Student: What is the target?

Tutor: It is a HEAT repeat domain-containing protein from Methylophilaceae, possibly just one domain of it. The site is a largely helical surface flanked by loops. All structures and outcomes here are computed, and none comes from a binding measurement.

Student: The target's sequence is: MNIDSLKRRAKANTLQVEHILEAAVEKTPGLAATLAILAEEYKWPNANKLPDGSLVVPFGRWCKVAVAYADGGFDSLMQLTKDDNETSFILALAKQIKTQESINFVLSAYKPFMVEPSKNIETSIIVASALNLMLSFKDAAPISSEQAQFIESFLLSLYPLADTEVARAVAILGLRGVGGKRALDFVKELPELSATWESSRQSTLRVLRKRVKNAL

The starting design, a 90-residue minibinder, is: MSRKRKKLTYNDVNVAVDLILDIMGDRDEPVSSSDFRRVERIVRSVLRQLGASERDIDEIVEDLKRSRSSGEFARKFKAAAVEALRELEK

Here is the predicted structure of the unmutated complex.
């Protein structure tokens, strides 16, 4: 996504968050100046507005995160992690980058929420969700055995703290990318989930059984 | 310790969006009927927990079915879910 394409989409009222994130990932030259103008002038599409006219997607925060990464990479992005309100925007960019470096960034920046998820379960769930999307698919960047075990331990500790079906599903699904025998045994012993979420448990069992078998 | 059901938050909506993308975005081909029904169940479950009426949920689901991409689907779902969340908080 280049600057001219961003401006063209803004003029046509079709600019979306994923276009901004794509430009940030590519570190498109002139992004900061362009987004500063667009943040003040662009009238975002109605599909992103609530009935009261407020925005569903706070594009100013997306622009801030995008510019930080485009200008200074993960070092600049790390400075934004001090504000917990930026977490979901930072993780959205990390998911879009989806490299070993972005995984290492997430593990470094959010380690306290992974070591002791009980201190901020909501943030820990968002971290788990990002790691699931980064690690549970064929295009996942490789990670070390130590990183996989760390993430596995985090997800196993998060599951009993999760108060919603959505959060429990995230903890289970995330094990597909990192779990081994310990995760397999844990998921096997869980009670059946509701009709909406039981297929998440079964999918995870299938992946973990195959991984454990292949490691023999 | 007893697991108390709590109301969904804005961050729970973001997690649900990620789970929908997990199902829909993991393929090079159109979403299977089975995977789409699973996504629909997630959508209905989340909107119901956010207090949306069954009539509103049916209308939202029909609009989501007309989405041309997983990105459009996810954006529409998020907008509907955030609207329901804000109505619940009034």
């Amino acid at each position: 996504m280049n600057i001219d394409s961003l401006k063209r989409r803004a003029k046509a009222n079709t600019l979306q968050v994923e276009h901004i994130l794509e430009a940030a990932v590519e570190k498109t030259p002139g992004l900061a100046a362009t987004l500063a103008i667009l943040a003040e002038e662009y009238k975002w599409p109605n599909a992103n507005k609530l009935p009261d006219g407020s925005l569903v997607v706070p594009f100013g925060r997306w622009c801030k995160v995008a510019v930080a990464y485009a200008d200074g990479g993960f070092d600049s992005l790390m400075q934004l992690t001090k504000d917990d309100n930026e977490t979901s925007f930072i993780l959205a960019l990390a998911k879009q980058i989806k490299t070993q470096e972005s995984i290492n960034f997430v593990l470094s920046a959010y380690k306290p929420f992974m070591v002791e998820p009980s201190k901020n379960i909501e943030t820990s769930i968002i971290v788990a969700s990002a790691l699931n999307l980064m690690l549970s698919f064929k295009d996942a960047a490789p990670i070390s055995s130590e990183q996989a075990q760390f993430i596995e331990s985090f997800l196993l500790s998060l599951y009993p703290l999760a108060d919603t079906e959505v959060a429990r599903a995230v903890a289970i699904l995330g094990l597909r990318g990192v779990g081994g025998k310990r995760a397999l045994d844990f998921v096997k012993e869980l009670p059946e989930l509701s009709a909406t979420w039981e297929s998440s448990r079964q999918s995870t069992l299938r992946v973990l059984r195959k991984r454990v078998k292949n490691a023999l | 310790m007893s697991r108390k059901r709590k109301k969904l938050t804005y961050n729970d909506v973001n997690v649900a969006v990620d789970l929908i993308l997990d199902i829909m975005g993991d393929r090079d081909e159109p979403v299977s009927s089975s995977d789409f029904r699973r996504v629909e169940r997630i959508v209905r479950s989340v909107l119901r927990q956010l207090g949306a009426s069954e009539r509103d949920i049916d209308e939202i689901v029909e609009d989501l079915k007309r989405s041309r991409s997983s990105g459009e689907f996810a954006r529409k779902f998020k907008a509907a879910a955030v609207e329901a969340l804000r109505e619940l908080e009034k």

How do they meet?

Tutor: The binder's helix 1 lies across target residues including Ile125, Ser129 and Val170. Its helix 2 meets the target loop carrying Thr196 and Trp197, while helix 4 reaches target Glu18 and the loop around Leu50. Each trial is compared with the reference, the best design so far.

Student: What does Asp12→Glu do in the binder's helix 1?

Tutor: It ranks far better and becomes the reference. Asp12 only grazes target Thr164 and Val166, whereas Glu12 rests against Thr164 and hydrogen-bonds to it. Binder Val15 also gains contact with target Ile126. The extra methylene probably supplies useful reach, outweighing the like charge of nearby target Glu122.

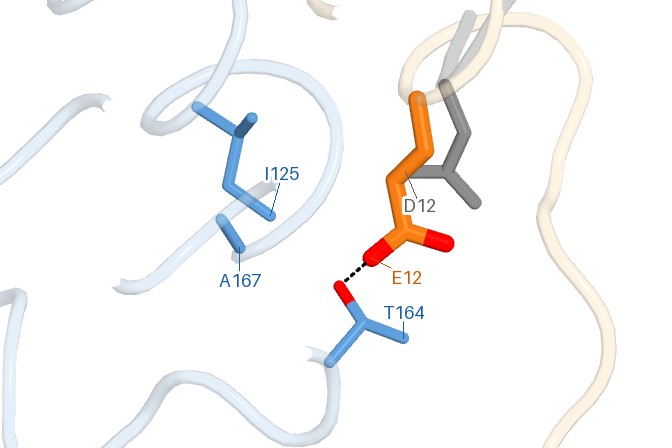
Asp12→Glu near target Ile125, Thr164 and Ala167, with the old side chain gray, the new one orange and target residues blue. Dashes in these pictures mark polar contacts in a single prediction; some don't hold up in repeat predictions, and the text doesn't count them.

Student: And Asn11→Leu, next door?

Tutor: That scores far below the reference. Asn11 hydrogen-bonds to the backbone of target Glu122 and touches Ile126. Leucine lies against both, but its side chain cannot hydrogen-bond, which may explain the drop.

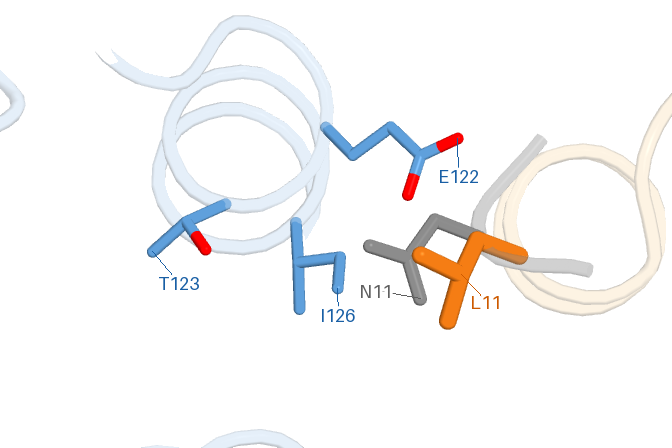
Asn11→Leu beside target Glu122, Thr123 and Ile126.

Student: What about Leu19→Lys, further along helix 1?

Tutor: It ranks far worse. Leu19 nestles against target Val170 and Trp197. With lysine the placement of the binder is too uncertain to read contacts from, but putting a charge against this hydrophobic patch is plausibly costly.

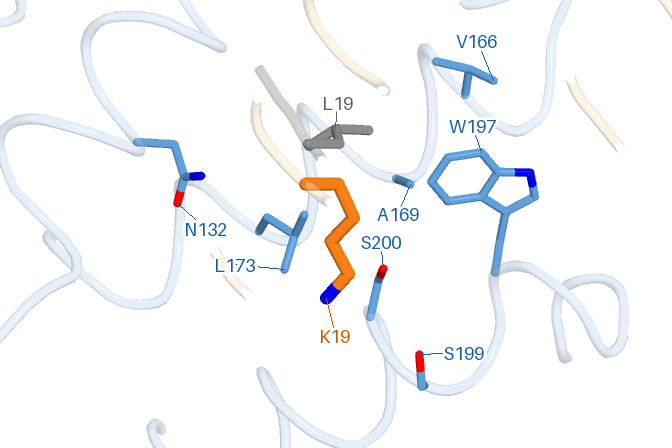
Leu19→Lys with target residues including Val166, Leu173 and Trp197.

Student: How does Arg75→Ile fare in helix 4?

Tutor: It is predicted to weaken binding. Arg75 hydrogen-bonds to target Gln16 and forms a salt bridge with Glu18. The shorter, nonpolar isoleucine merely brushes Gln16, apparently offering nothing in their place.

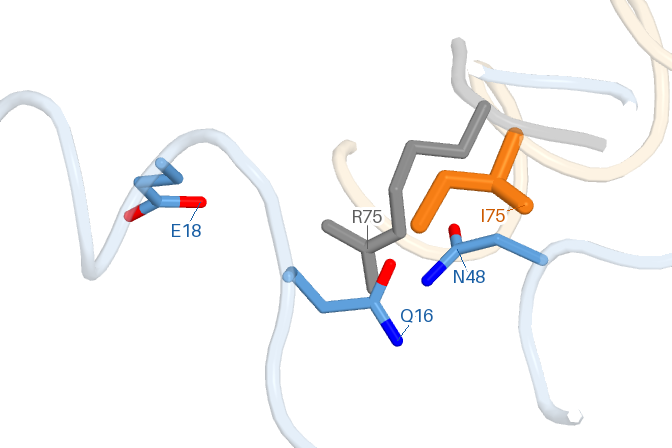
Arg75→Ile near target Gln16, Glu18 and Asn48.

Student: What happens with Glu12→Lys?

Tutor: The design scores far below the reference. The hydrogen bond to target Thr164 disappears, and Lys12 finds no lasting partner. The binder shifts, with its Lys6 and Leu8 losing target Asp163 and Thr164, respectively. A positive charge might seem suited to nearby target Glu122, but the fit at Thr164 appears to matter more.

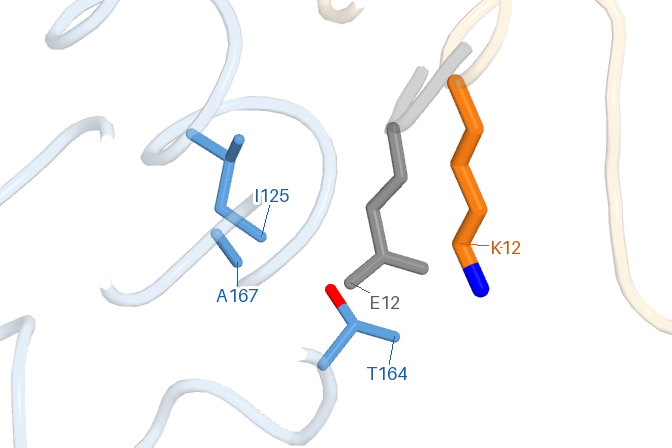
Glu12→Lys near target Ile125, Thr164 and Ala167.

Student: And Leu19→Ile?

Tutor: This ranks better and becomes the reference, carrying Glu12 with it. Isoleucine keeps target Val170 and Trp197 and adds Leu173, so branching closer to the backbone seems to suit this hydrophobic patch. Elsewhere, binder Glu12 gains contact with target Val166, and binder Glu89 pairs with target Lys49.

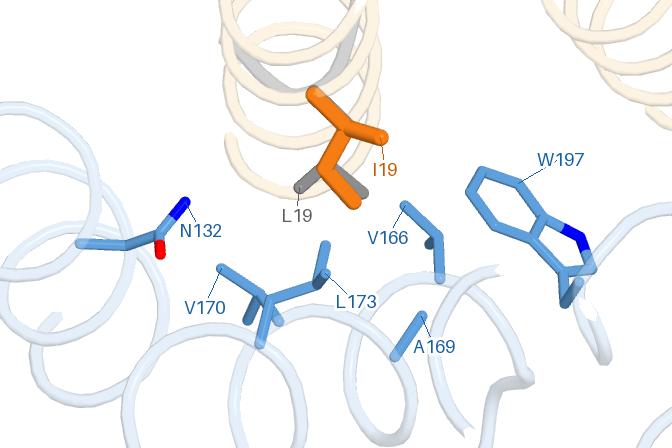
Leu19→Ile among target residues including Val170, Leu173 and Trp197.

Student: What does Val15→Ser do in helix 1?

Tutor: It scores below the reference. Val15 sits among target Ile125, Ile126, Ser129, Val166 and Val170, all of which serine only skims. A smaller, polar side chain probably leaves this mostly hydrophobic pocket underfilled.

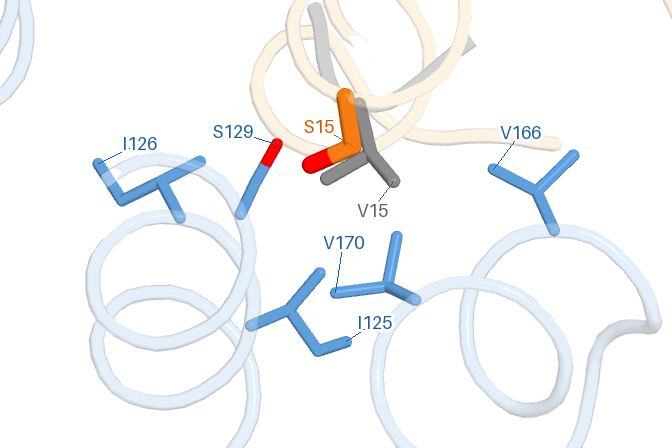
Val15→Ser among target Ile125, Ile126, Ser129, Val166 and Val170.

Student: How about Ala79→Asp in helix 4?

Tutor: The ranking is about the same, so the reference stays. Ala79 has no consistent target contact, and aspartate just grazes target Asn48. Binder Tyr10 gains target Leu50 and Pro51 while the Glu89 salt bridge is lost, with no clear net effect.

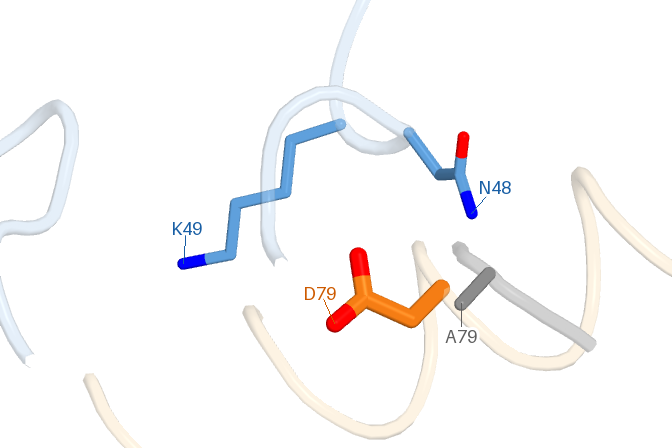
Ala79→Asp near target Asn48 and Lys49.

Student: What about Arg3→Lys, in the binder's N-terminal loop?

Tutor: It scores level with the reference. The positive charge is retained, and neither side chain holds on to the target.

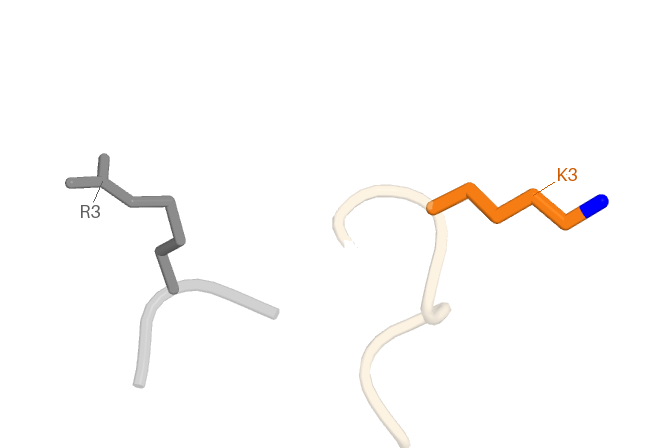
Arg3→Lys, with the old binder laid onto the new pose and no target residue close enough to draw.

Student: And Arg5→Glu, in the same loop?

Tutor: Predicted binding is essentially unchanged. Neither residue steadily contacts the target, which probably explains why reversing the charge matters so little. The salt bridge from binder Glu89 to target Lys49 drops out without evident cost.

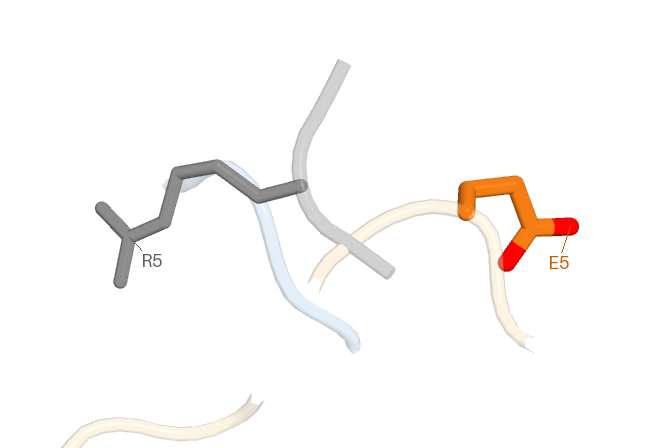
Arg5→Glu, with the old binder superimposed on the new pose and no target residue within drawing range.

Student: What does Ser45→Tyr do in helix 2?

Tutor: It ranks alongside the reference. Serine touches target Thr196, and the larger tyrosine also reaches Val166 and Trp197. However, binder Glu12, Asp22 and Ile42 lose contact with target Val166, Phe137 and Thr196, respectively, so gains and losses may cancel.

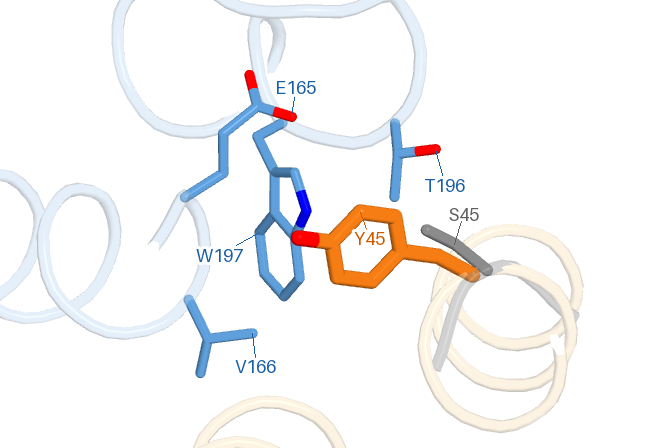
Ser45→Tyr near target Glu165, Val166, Thr196 and Trp197.

Student: How does Arg3→Gln fare?

Tutor: It scores about the same. Glutamine removes the charge and, like arginine, has no stable target partner. A hydrogen bond from binder Arg38 to target Ser199 is lost, to little apparent effect.

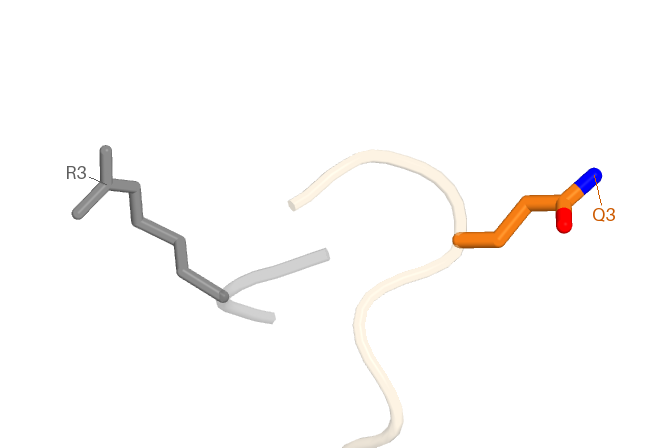
Arg3→Gln, with the old binder overlaid on the new pose and no target residue near enough to show.

Student: And Val46→Tyr in helix 2?

Tutor: That is predicted to weaken binding greatly. Valine scarcely reaches target Trp197, while tyrosine presses against it. Although binder Ser45 gains a hydrogen bond to target Thr196, binder Ile19 loses target Val170 and binder Leu8 loses target Thr164. The bulky ring may keep helix 1 from seating properly.

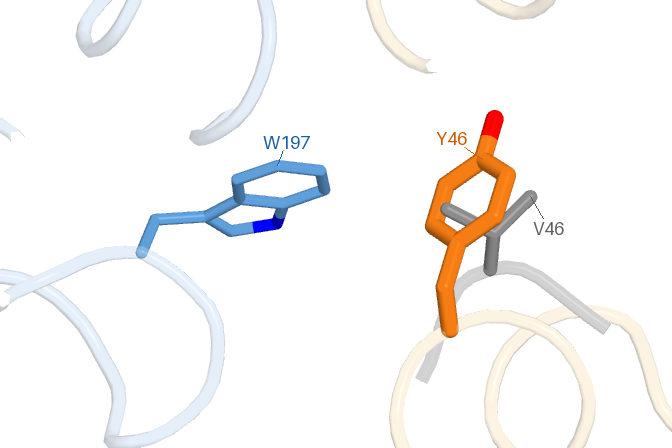
Val46→Tyr beside target Trp197.

Student: What about Arg41→Tyr, also in helix 2?

Tutor: The ranking hardly moves. Arginine brushes target Ala195 and Thr196, and tyrosine brushes only Thr196, so little is traded there. The hydrogen bond from binder Arg38 to target Ser199 also goes.

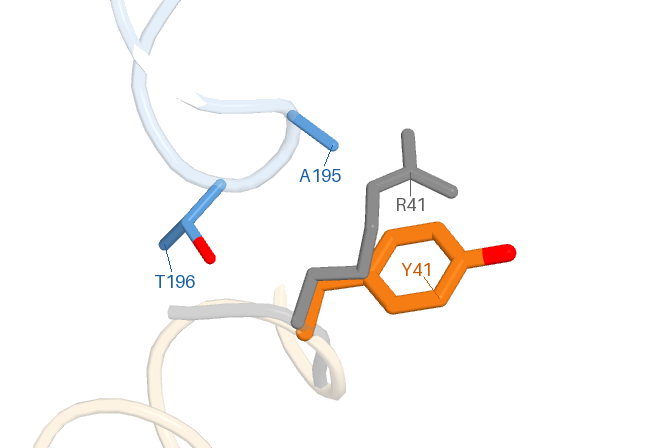
Arg41→Tyr near target Ala195 and Thr196.

Student: What happens with Arg75→Trp?

Tutor: It scores on a par with the reference. Tryptophan gives up target Gln16 and the Glu18 salt bridge but settles against Val57, while binder Arg86 gains target Leu50. The salt bridge therefore looks replaceable: a large ring may find compensation that isoleucine cannot reach.

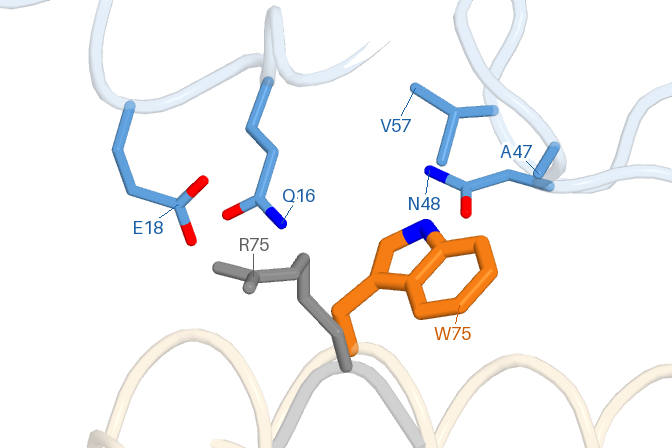
Arg75→Trp with target residues including Gln16, Glu18 and Val57.

Student: And Glu89→Lys, at the end of helix 4?

Tutor: Predicted binding stays much the same. The salt bridge to target Lys49 disappears, and Lys89 finds no steady partner. That peripheral pairing seems to contribute little, as is common for salt bridges exposed to water.

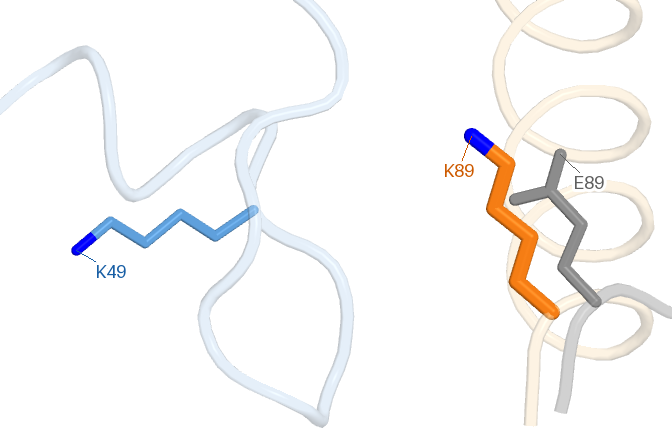
Glu89→Lys near target Lys49.

Student: How does Arg41→Phe do?

Tutor: It ranks about level with the reference. Phenylalanine lies more firmly against target Ala195 and Thr196 than arginine does, but covering these small loop residues apparently adds little.

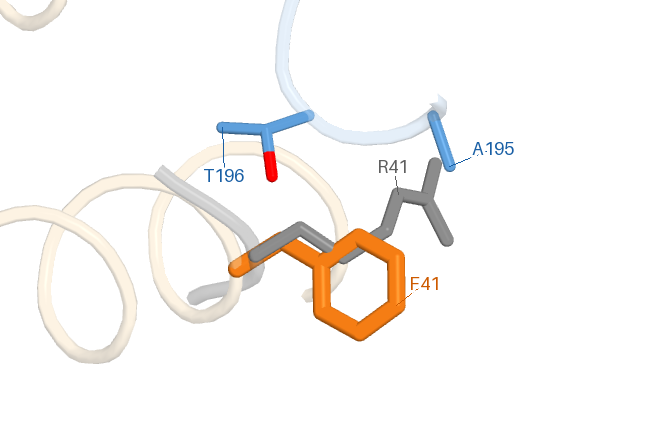
Arg41→Phe beside target Ala195 and Thr196.

Student: What about Asn11→Arg?

Tutor: It scores about the same as the reference. Arginine loses the hydrogen bond to the backbone of target Glu122 but still touches that residue and Ile126. It also hydrogen-bonds to target Thr123 and the Asp84 backbone, and forms a salt bridge with Asp84. Set beside leucine, this suggests that the position needs polar bonds, though the partners can vary.

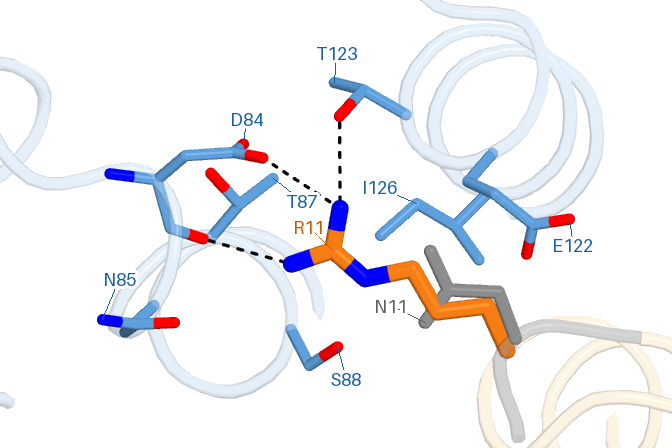
Asn11→Arg with target residues including Asp84, Glu122, Thr123 and Ile126.

Student: Which design comes out best overall?

Tutor: The one carrying Asp12→Glu/Leu19→Ile, which ranks far better than the start and has a confidently predicted interface. Its sequence is: MSRKRKKLTYNEVNVAVDIILDIMGDRDEPVSSSDFRRVERIVRSVLRQLGASERDIDEIVEDLKRSRSSGEFARKFKAAAVEALRELEK

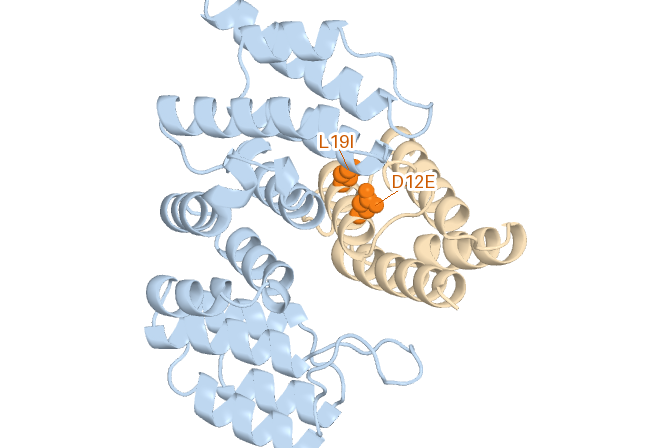
The final complex, with the target pale blue, the binder pale orange and the side chains that differ from the start as orange spheres.

Student: So what does this target want from a binder?

Tutor: The predictions favor a closely fitted helix 1. That means hydrophobic binder residues at 15 and 19: valine among target Ile125, Ile126, Val166 and Val170, and isoleucine against target Val170, Leu173 and Trp197. Binder position 12 does best with glutamate reaching target Thr164, and position 11 with a hydrogen-bonding side chain such as asparagine or arginine. Binder Asp18 and Asp22 form salt bridges with target Lys95 and Arg176, respectively, though no mutation tests their importance.

Beyond that helix, binder position 75 favors a large side chain that reaches the target, either arginine or tryptophan, while positions 3, 5, 41, 45, 79 and 89 tolerate the changes tried without gaining from them. The predictions argue against leucine at 11, lysine at 12 or 19, serine at 15, isoleucine at 75 and tyrosine at 46, where added contact with target Trp197 comes with lost packing along helix 1.